Engineer: How does an antibody grip a surface made mostly of loops and crowded with carboxylates, which are costly to strip of water? Our target is a DUF1987 domain-containing protein from Bacteroidota.

Target: MNSLIIAETLETPEINFNSDAGILKITGRAYSSDITVFYKNLSAWLDEYINDPKDTTVELNLDYYNSVFHKLLFNFLKKCKSVLEKDKKLVIKWYYNDGDEDSIDASINYAKSLDYPIEKIELE

Starting Fv: VH: EVQLVQSGAEVKKPGESLRISCKGSGYTFTDSVISWVRQMPGKGLEWMGRIFPGNSELDYSPSFQGHVTLSADKSISTAYLQWSSLKASDTAIYYCARSKRPPSISFDSWGQGTLVTVSS VL: DIQMTQSPSSLSASVGDRVTITCRASQRIYPHLNWYQQKPGKAPKLLIYAASKLHSGVPSRFSGRLSGTDFTLTISSLQPEDFATYYCQQAIIPPITFGQGTKVEIK

Computed backbone of the complex, before any changes:
């Protein structure tokens, strides 16, 4: 299947989902009022990917996102867990800025809600 | 070296149109965002809006939406700020400022400013 | 919209003094705060981005940090060339907003 590459815009993040490597990157800020429309592209790609996945690493480097995207990201990560049902590995990496306690707390809450560990990585 | 060079000072009357320019050099024009910032005499800095020339995306401050138009010409690495009908309250210095690709909103390079004087 | 409140509006200080300017955002924005210096008749210059990181070429006497709910810009030993107006700017979401400015005058 093809990789999904979407360039960043002023209000939406960069997407780089490499199906061959199993590396799914979301980088930037997600606050568009139409963020649900943007997410449909990610969801559609992921629905196809999880049918025959690789060992998967999800890399999240998000500076800011609205409450709608917060909920959509949870659904995205929950769907990523289905790779485990195909006997593939899943690693979720959460990048944060030093001292950003809200970001750290969000990653902890995601991990609890998903019942799955999230590796927290401090940005240099 | 990143440089932003703006067009020269303008003296106009209320109701006239005007377009001022900001030419960038020393970087890839389509990889950066150009903002316009107004400074009224003796006042602070006011963000007017921005353009991402890479995809032509525009973003206006609510205070300036409908009053000004932002545009860019990628072939000559130039951003524009335009009024269709100037008001006396438009008398100010106008700066263009560059930020790196989204999500950056750090204005790491500024033009020299363009003084616009609108009087009868 | 995110409102930025700077204090003081102006201050006078002597060369060698430690100067602190504060900026408070109407909502949580850390680390997305920038500081600019503007001298009379000149364009602003970026001093500090991401609350605490010095922009290239900025002297080390300038520092930024978050202390409680207040972002601060500190000049550890004021120099004659530091006579200017300083602005904070939230760098998280549009509309992009600045503080009203702090004029630093040398006695």
């Amino acid at each position: 299947m093809n990789s999904l590459i979407i360039a960043e815009t002023l209000e939406t993040p960069e997407i780089n989902f490499n199906s061959d490597a199993g590396i799914l990157k979301i980088t930037g800020r997600a606050y568009s009022s139409d963020i649900t429309v943007f997410y449909k592209n990610l969801s559609a790609w992921l629905d196809e990917y999880i049918n025959d996945p690789k060992d998967t690493t999800v890399e999240l480097n998000l500076d800011y996102y609205n409450s709608v995207f917060h909920k959509l990201l949870f659904n995205f990560l929950k769907k990523c867990k289905s790779v485990l049902e195909k006997d593939k590995k899943l690693v979720i990496k959460w990048y944060y800025n030093d001292g950003d306690e809200d970001s750290i707390d969000a990653s902890i809450n995601y991990a609890k809600s998903l019942d799955y560990p999230i590796e927290k990585i401090e940005l240099e | 070296e990143v440089q932003l060079v703006q067009s020269g000072a303008e003296v106009k009357k209320p109701g006239e149109s005007l377009r001022i320019s900001c030419k960038g050099s020393g970087y890839t024009f389509t990889d950066s965002v150009i903002s316009w910032v107004r400074q009224m005499p003796g006042k602070g800095l006011e963000w007017m809006g921005r353009i991402f020339p890479g995809n032509s995306e525009l973003d206006y401050s609510p205070s300036f939406q409908g009053h000004v138009t932002l545009s860019a010409d990628k072939s000559i690495s130039t951003a524009y700020l335009q009024w269709s009908s100037l008001k006396a309250s438009d008398t100010a210095i106008y700066y263009c400022a560059r930020s790196k690709r989204p999500p950056s909103i750090s204005f790491d390079s500024w033009g020299q400013g363009t003084l616009v004087t609108v009087s009868s | 919209d995110i409102q930025m409140t700077q204090s003081p509006s102006s201050l006078s200080a002597s060369v060698g003094d430690r100067v602190t300017i504060t900026c408070r955002a109407s909502q949580r924005i850390y680390p997305h705060l920038n500081w600019y210096q503007q001298k009379p008749g000149k364009a602003p210059k970026l001093l500090i981005y991401a609350a605490s990181k010095l922009h290239s070429g900025v002297p080390s006497r300038f520092s930024g940090r978050l202390s409680g709910t207040d972002f601060t810009l500190t000049i550890s030993s004021l120099q004659p060339e530091d006579f200017a107006t300083y602005y904070c700017q939230q760098a998280i979401i549009p509309p992009i907003t600045f503080g009203q400015g702090t004029k630093v005058e040398i006695k």

Analyst: Every structure and binding effect here is a model's prediction, not an experimental finding. H: and L: mark the antibody's heavy and light chains, each numbered sequentially, and unprefixed residues are the target's.

Engineer: H:D59 sits in CDR-H2, near the like-charged E11. For binding, keep or toss H:D59→F?

Analyst: Toss; predicted binding worsens sharply. The ring rests against E11. The repulsion goes, but a hydrophobic ring is probably a poor neighbour for a carboxylate.

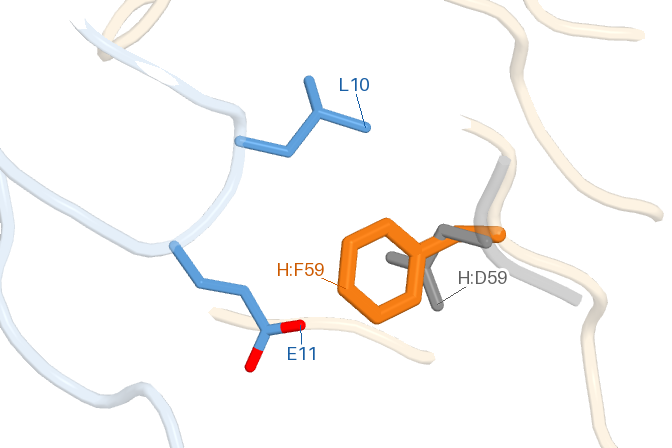
H:D59→F beside L10 and E11, with the old side chain gray, the new one orange and target residues blue. These views use one predicted model apiece and draw its polar contacts as dashes; only those that persist from model to model count as bonds in the text.

Engineer: H:V33 in CDR-H1 lies against L10, which H:L58 only grazes. What's the effect of H:V33→P with H:L58→M?

Analyst: Strongly negative, by prediction. No reliable complex emerges. Proline may distort CDR-H1, but the two mutations share the blame.

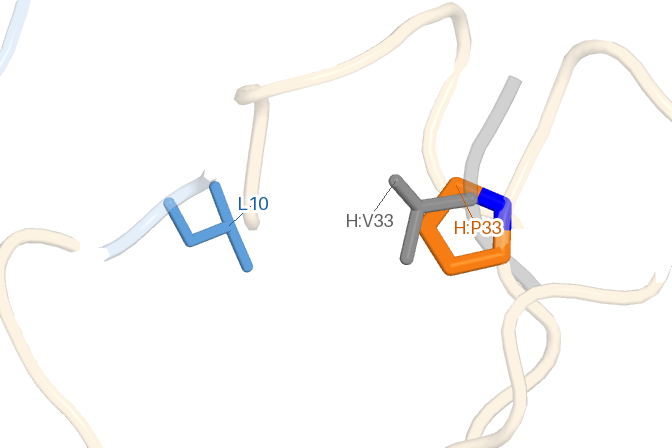
H:V33→P with L10.

Engineer: H:N55 brushes E8 and T9. Does H:N55→L outperform the incumbent?

Analyst: No, it's predicted to underperform. Leucine settles against T9, but this polar edge may prefer an amide.

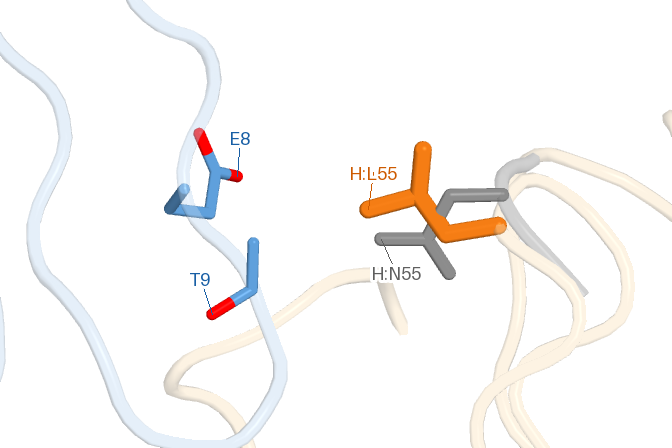
H:N55→L near E8 and T9.

Engineer: H:P102 in CDR-H3 nestles against E8, T9 and L10. Keep or toss H:P102→A?

Analyst: Toss; computed binding falls steeply. The mutant has no dependable docking position. Proline likely supplies both a fitted surface and loop stiffness.

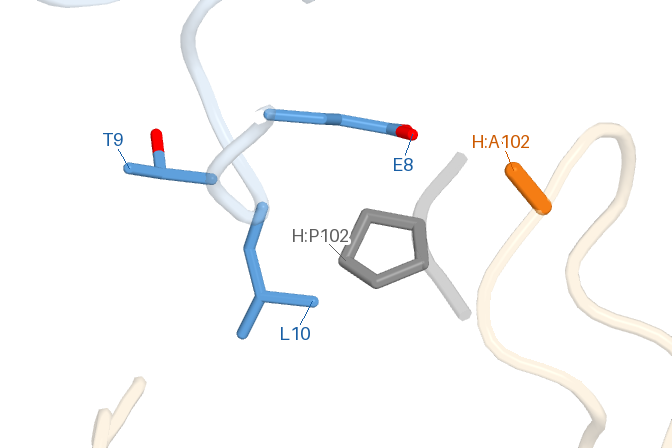
H:P102→A with E8, T9 and L10.

Engineer: H:E57 touches L10 and hydrogen-bonds to its backbone. H:P103 covers G28 and R29, bonding to R29 through its backbone. What do H:E57→Q and H:P103→S do together?

Analyst: The predicted effect is positive, so this becomes the incumbent. Glutamine retains glutamate's contacts, while serine holds the R29 bond and adds one to E8. H:I105 now meets R29, L:P31 meets D100, and L:H32 trades its R29 bond for D63's backbone. Shedding negative charge beside an acidic target could help, as could the hydroxyl; neither is isolated.

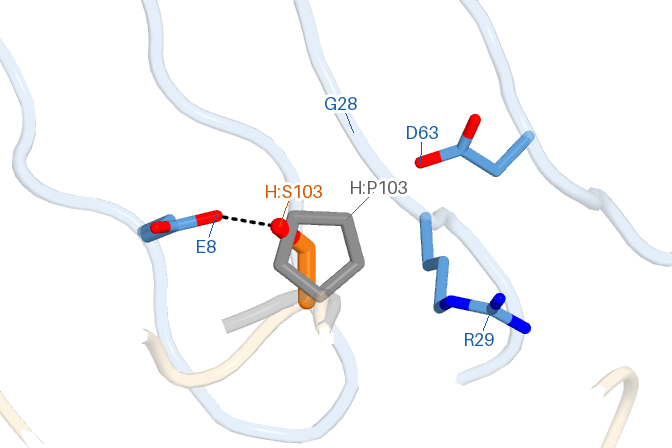
H:P103→S among E8, G28, R29 and D63.

Engineer: L:P94 in CDR-L3 now hardly reaches Y31. Does L:P94→S beat the incumbent?

Analyst: No, modelled binding is weaker. Serine's contact is just as faint, so contacts don't explain it. Perhaps proline shapes the loop.

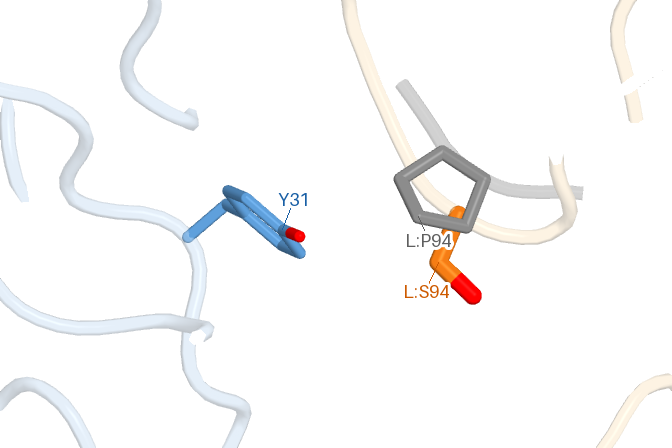
L:P94→S near Y31.

Engineer: H:R101 lies along E8 and forms salt bridges with E8 and E14, while L:R28 bridges to D102. Keep or toss H:R101→V with L:R28→S?

Analyst: Toss; expected binding worsens. Valine scarcely reaches E8, and serine offers D102 only a hydrogen bond. Losing the salt bridges is the likely cost, though each arginine's share is unknown.

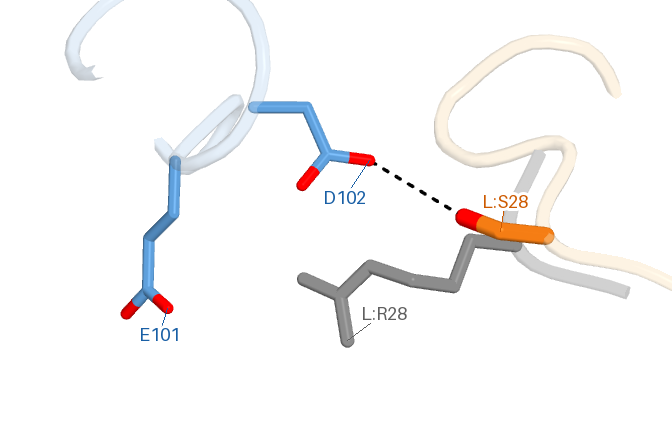
L:R28→S beside E101 and D102.

Engineer: L:I93 leans on Y31 and Y64. What's the predicted effect of L:I93→L?

Analyst: Neutral. Leucine touches both tyrosines too, so the exact branching seems unimportant. Isoleucine stays.

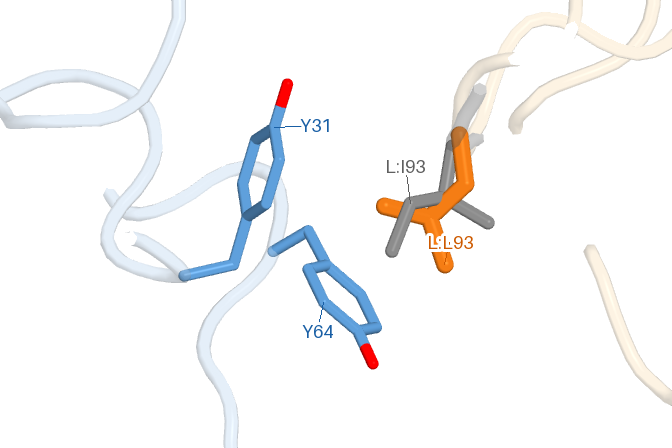
L:I93→L with Y31 and Y64.

Engineer: L:A91 bonds to R29 through its backbone. Does L:A91→D outperform the incumbent?

Analyst: No, it underperforms in the prediction, despite retaining that bond and gaining a salt bridge with R29. Desolvating a carboxylate here may cost more than the pairing repays.

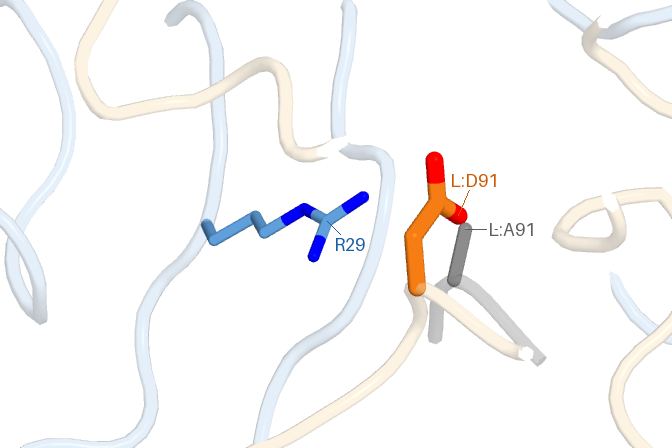
L:A91→D beside R29.

Engineer: Back to H:V33, against L10. Keep or toss H:V33→L alone?

Analyst: Toss; predicted binding suffers badly. Leucine still contacts L10, but its extra length may crowd the space around it.

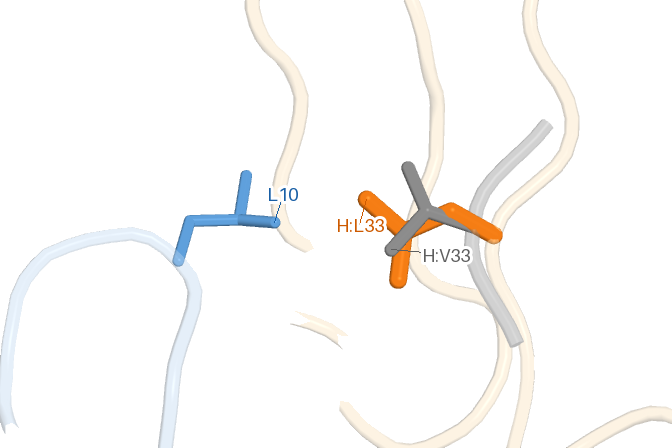
H:V33→L with L10.

Engineer: H:L58 has no steady contact, and H:P102 fits against E8, T9 and L10. What's the effect of H:L58→M with H:P102→K?

Analyst: Heavily negative in the model, with no trustworthy binding arrangement. Losing proline could suffice, given the alanine mutant, but methionine's part remains unresolved.

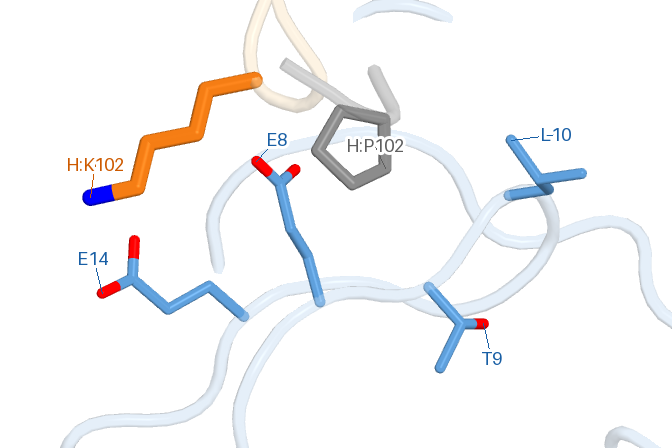
H:P102→K laid onto the earlier design's pose, with E8, T9, L10 and E14.

Engineer: H:Q57 touches L10 and bonds to its backbone. Does H:Q57→I bind better than the incumbent?

Analyst: No, it's predicted to bind far worse. Isoleucine contacts T9 and L10 but cannot make the hydrogen bond, and H:D59 sits near E11 again. Nonpolar contact apparently can't replace that bond.

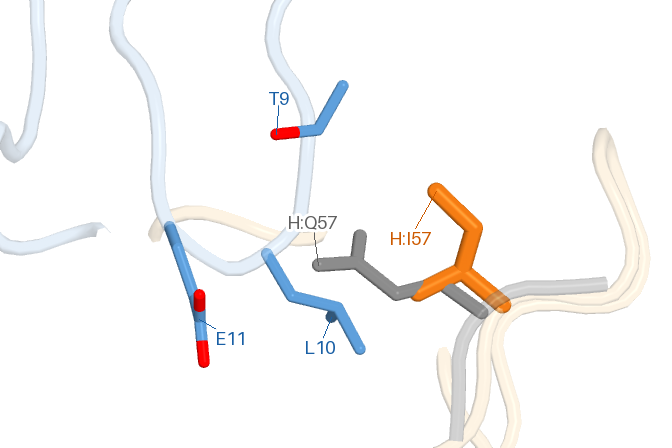
H:Q57→I beside T9, L10 and E11.

Engineer: And at the same glutamine, keep or toss H:Q57→D?

Analyst: Toss; computed binding worsens. Aspartate touches L10 but misses its backbone. Glutamate and glutamine both make that bond, suggesting that polarity needs reach here.

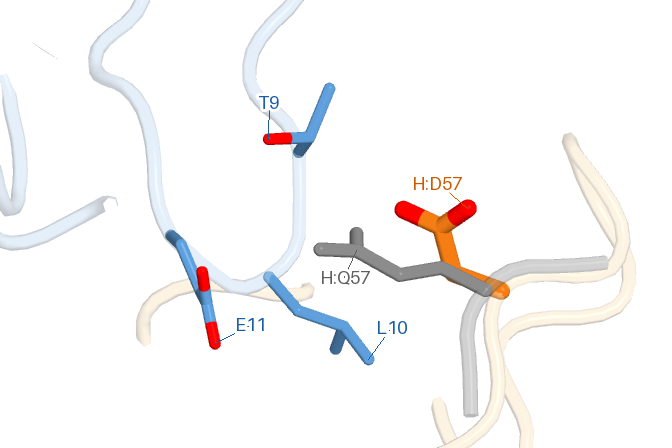
H:Q57→D beside T9, L10 and E11.

Engineer: L:I92 contacts Y64 and bonds to R29 through its backbone. What does L:I92→Y do to predicted binding?

Analyst: Positive, making it the incumbent. Tyrosine preserves both interactions, while H:F52 gains contact with T9, and H:S103 with G28 and R29. The broader ring may seat better against Y64 and settle the whole interface.

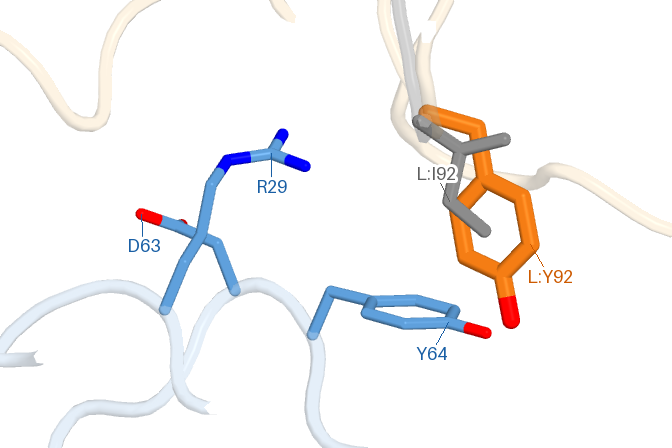
L:I92→Y among R29, D63 and Y64.

Engineer: L:P31 in CDR-L1 rests on N97 and D100. Does L:P31→N outperform the incumbent?

Analyst: No, expected binding drops. Asparagine bonds to D98's backbone, but L:Y30 loses its own bond there and its G99 contact, touching D102 instead. Proline probably holds that neighbour in place.

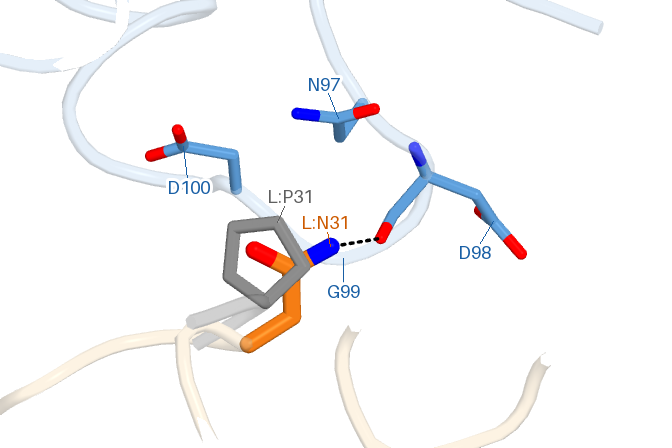
L:P31→N with N97, D98, G99 and D100.

Engineer: Returning to L:I93, against Y31 and Y64: keep or toss L:I93→E?

Analyst: Toss; modelled binding declines. Glutamate touches and hydrogen-bonds to Y64 but gives up Y31. With leucine tolerated, hydrophobic cover of both rings seems to be what matters.

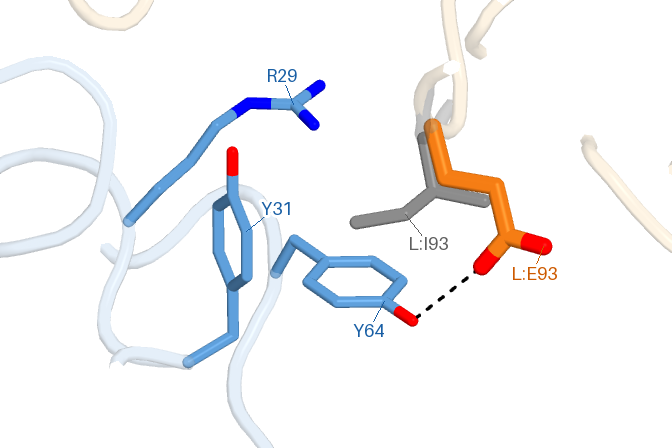
L:I93→E near R29, Y31 and Y64.

Engineer: L:K53 in CDR-L2 bonds to N97 and the backbone of E124. What's the effect of L:K53→R?

Analyst: Neutral, as predicted. Arginine bonds to the backbones of L123 and E124 and lets go of N97, apparently an even trade. Lysine stays.

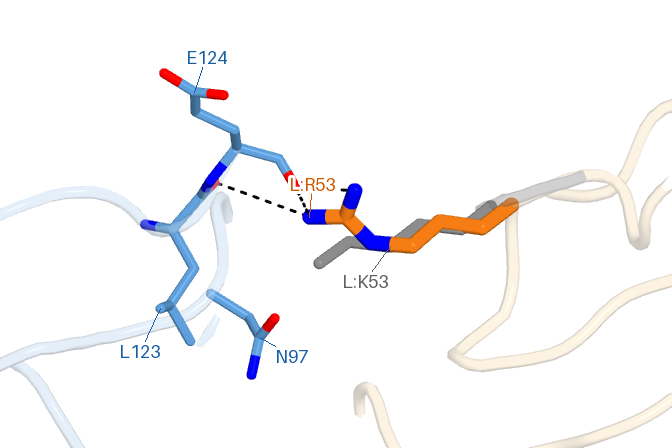
L:K53→R with N97, L123 and E124.

Engineer: Which design is best overall?

Analyst: The one carrying H:E57→Q, H:P103→S and L:I92→Y. Its modelled interface is confident, and its predicted binding is far better than the start's.

Final Fv: VH: EVQLVQSGAEVKKPGESLRISCKGSGYTFTDSVISWVRQMPGKGLEWMGRIFPGNSQLDYSPSFQGHVTLSADKSISTAYLQWSSLKASDTAIYYCARSKRPSSISFDSWGQGTLVTVSS VL: DIQMTQSPSSLSASVGDRVTITCRASQRIYPHLNWYQQKPGKAPKLLIYAASKLHSGVPSRFSGRLSGTDFTLTISSLQPEDFATYYCQQAYIPPITFGQGTKVEIK

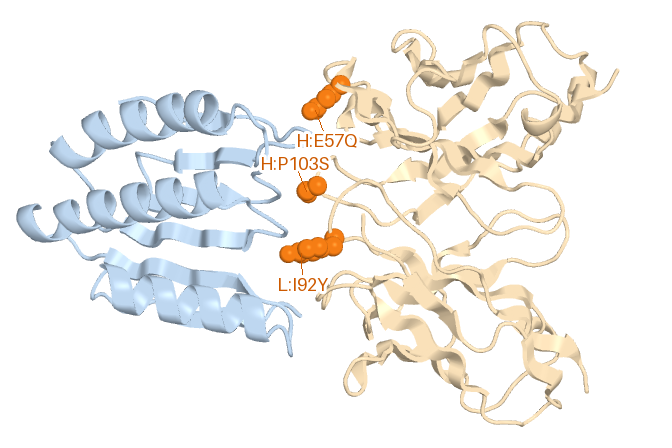
The final complex, with the target pale blue, the binder pale orange and side chains changed from the start as orange spheres.

Engineer: So what does this target want from a binder?

Analyst: The predictions favor a close fit around L10: compact valine at H:33, proline at H:102, and a long polar side chain at H:57 to reach its backbone. H:R50 and H:F52 complete that cluster, though neither is varied. R29 takes backbone bonds from H:S103, L:A91 and L:Y92. The target's tyrosines favor an aromatic ring at L:92 and an aliphatic side chain at L:93.

Around the acidic rim, the predictions support keeping H:R101 and L:R28, judged only as a pair, and either lysine or arginine at L:53. They argue against replacing the prolines at H:102, L:31 and L:94, enlarging H:33, putting hydrophobes at H:55, H:57 or H:59, and placing acids at L:91 or L:93, even where a new polar bond forms.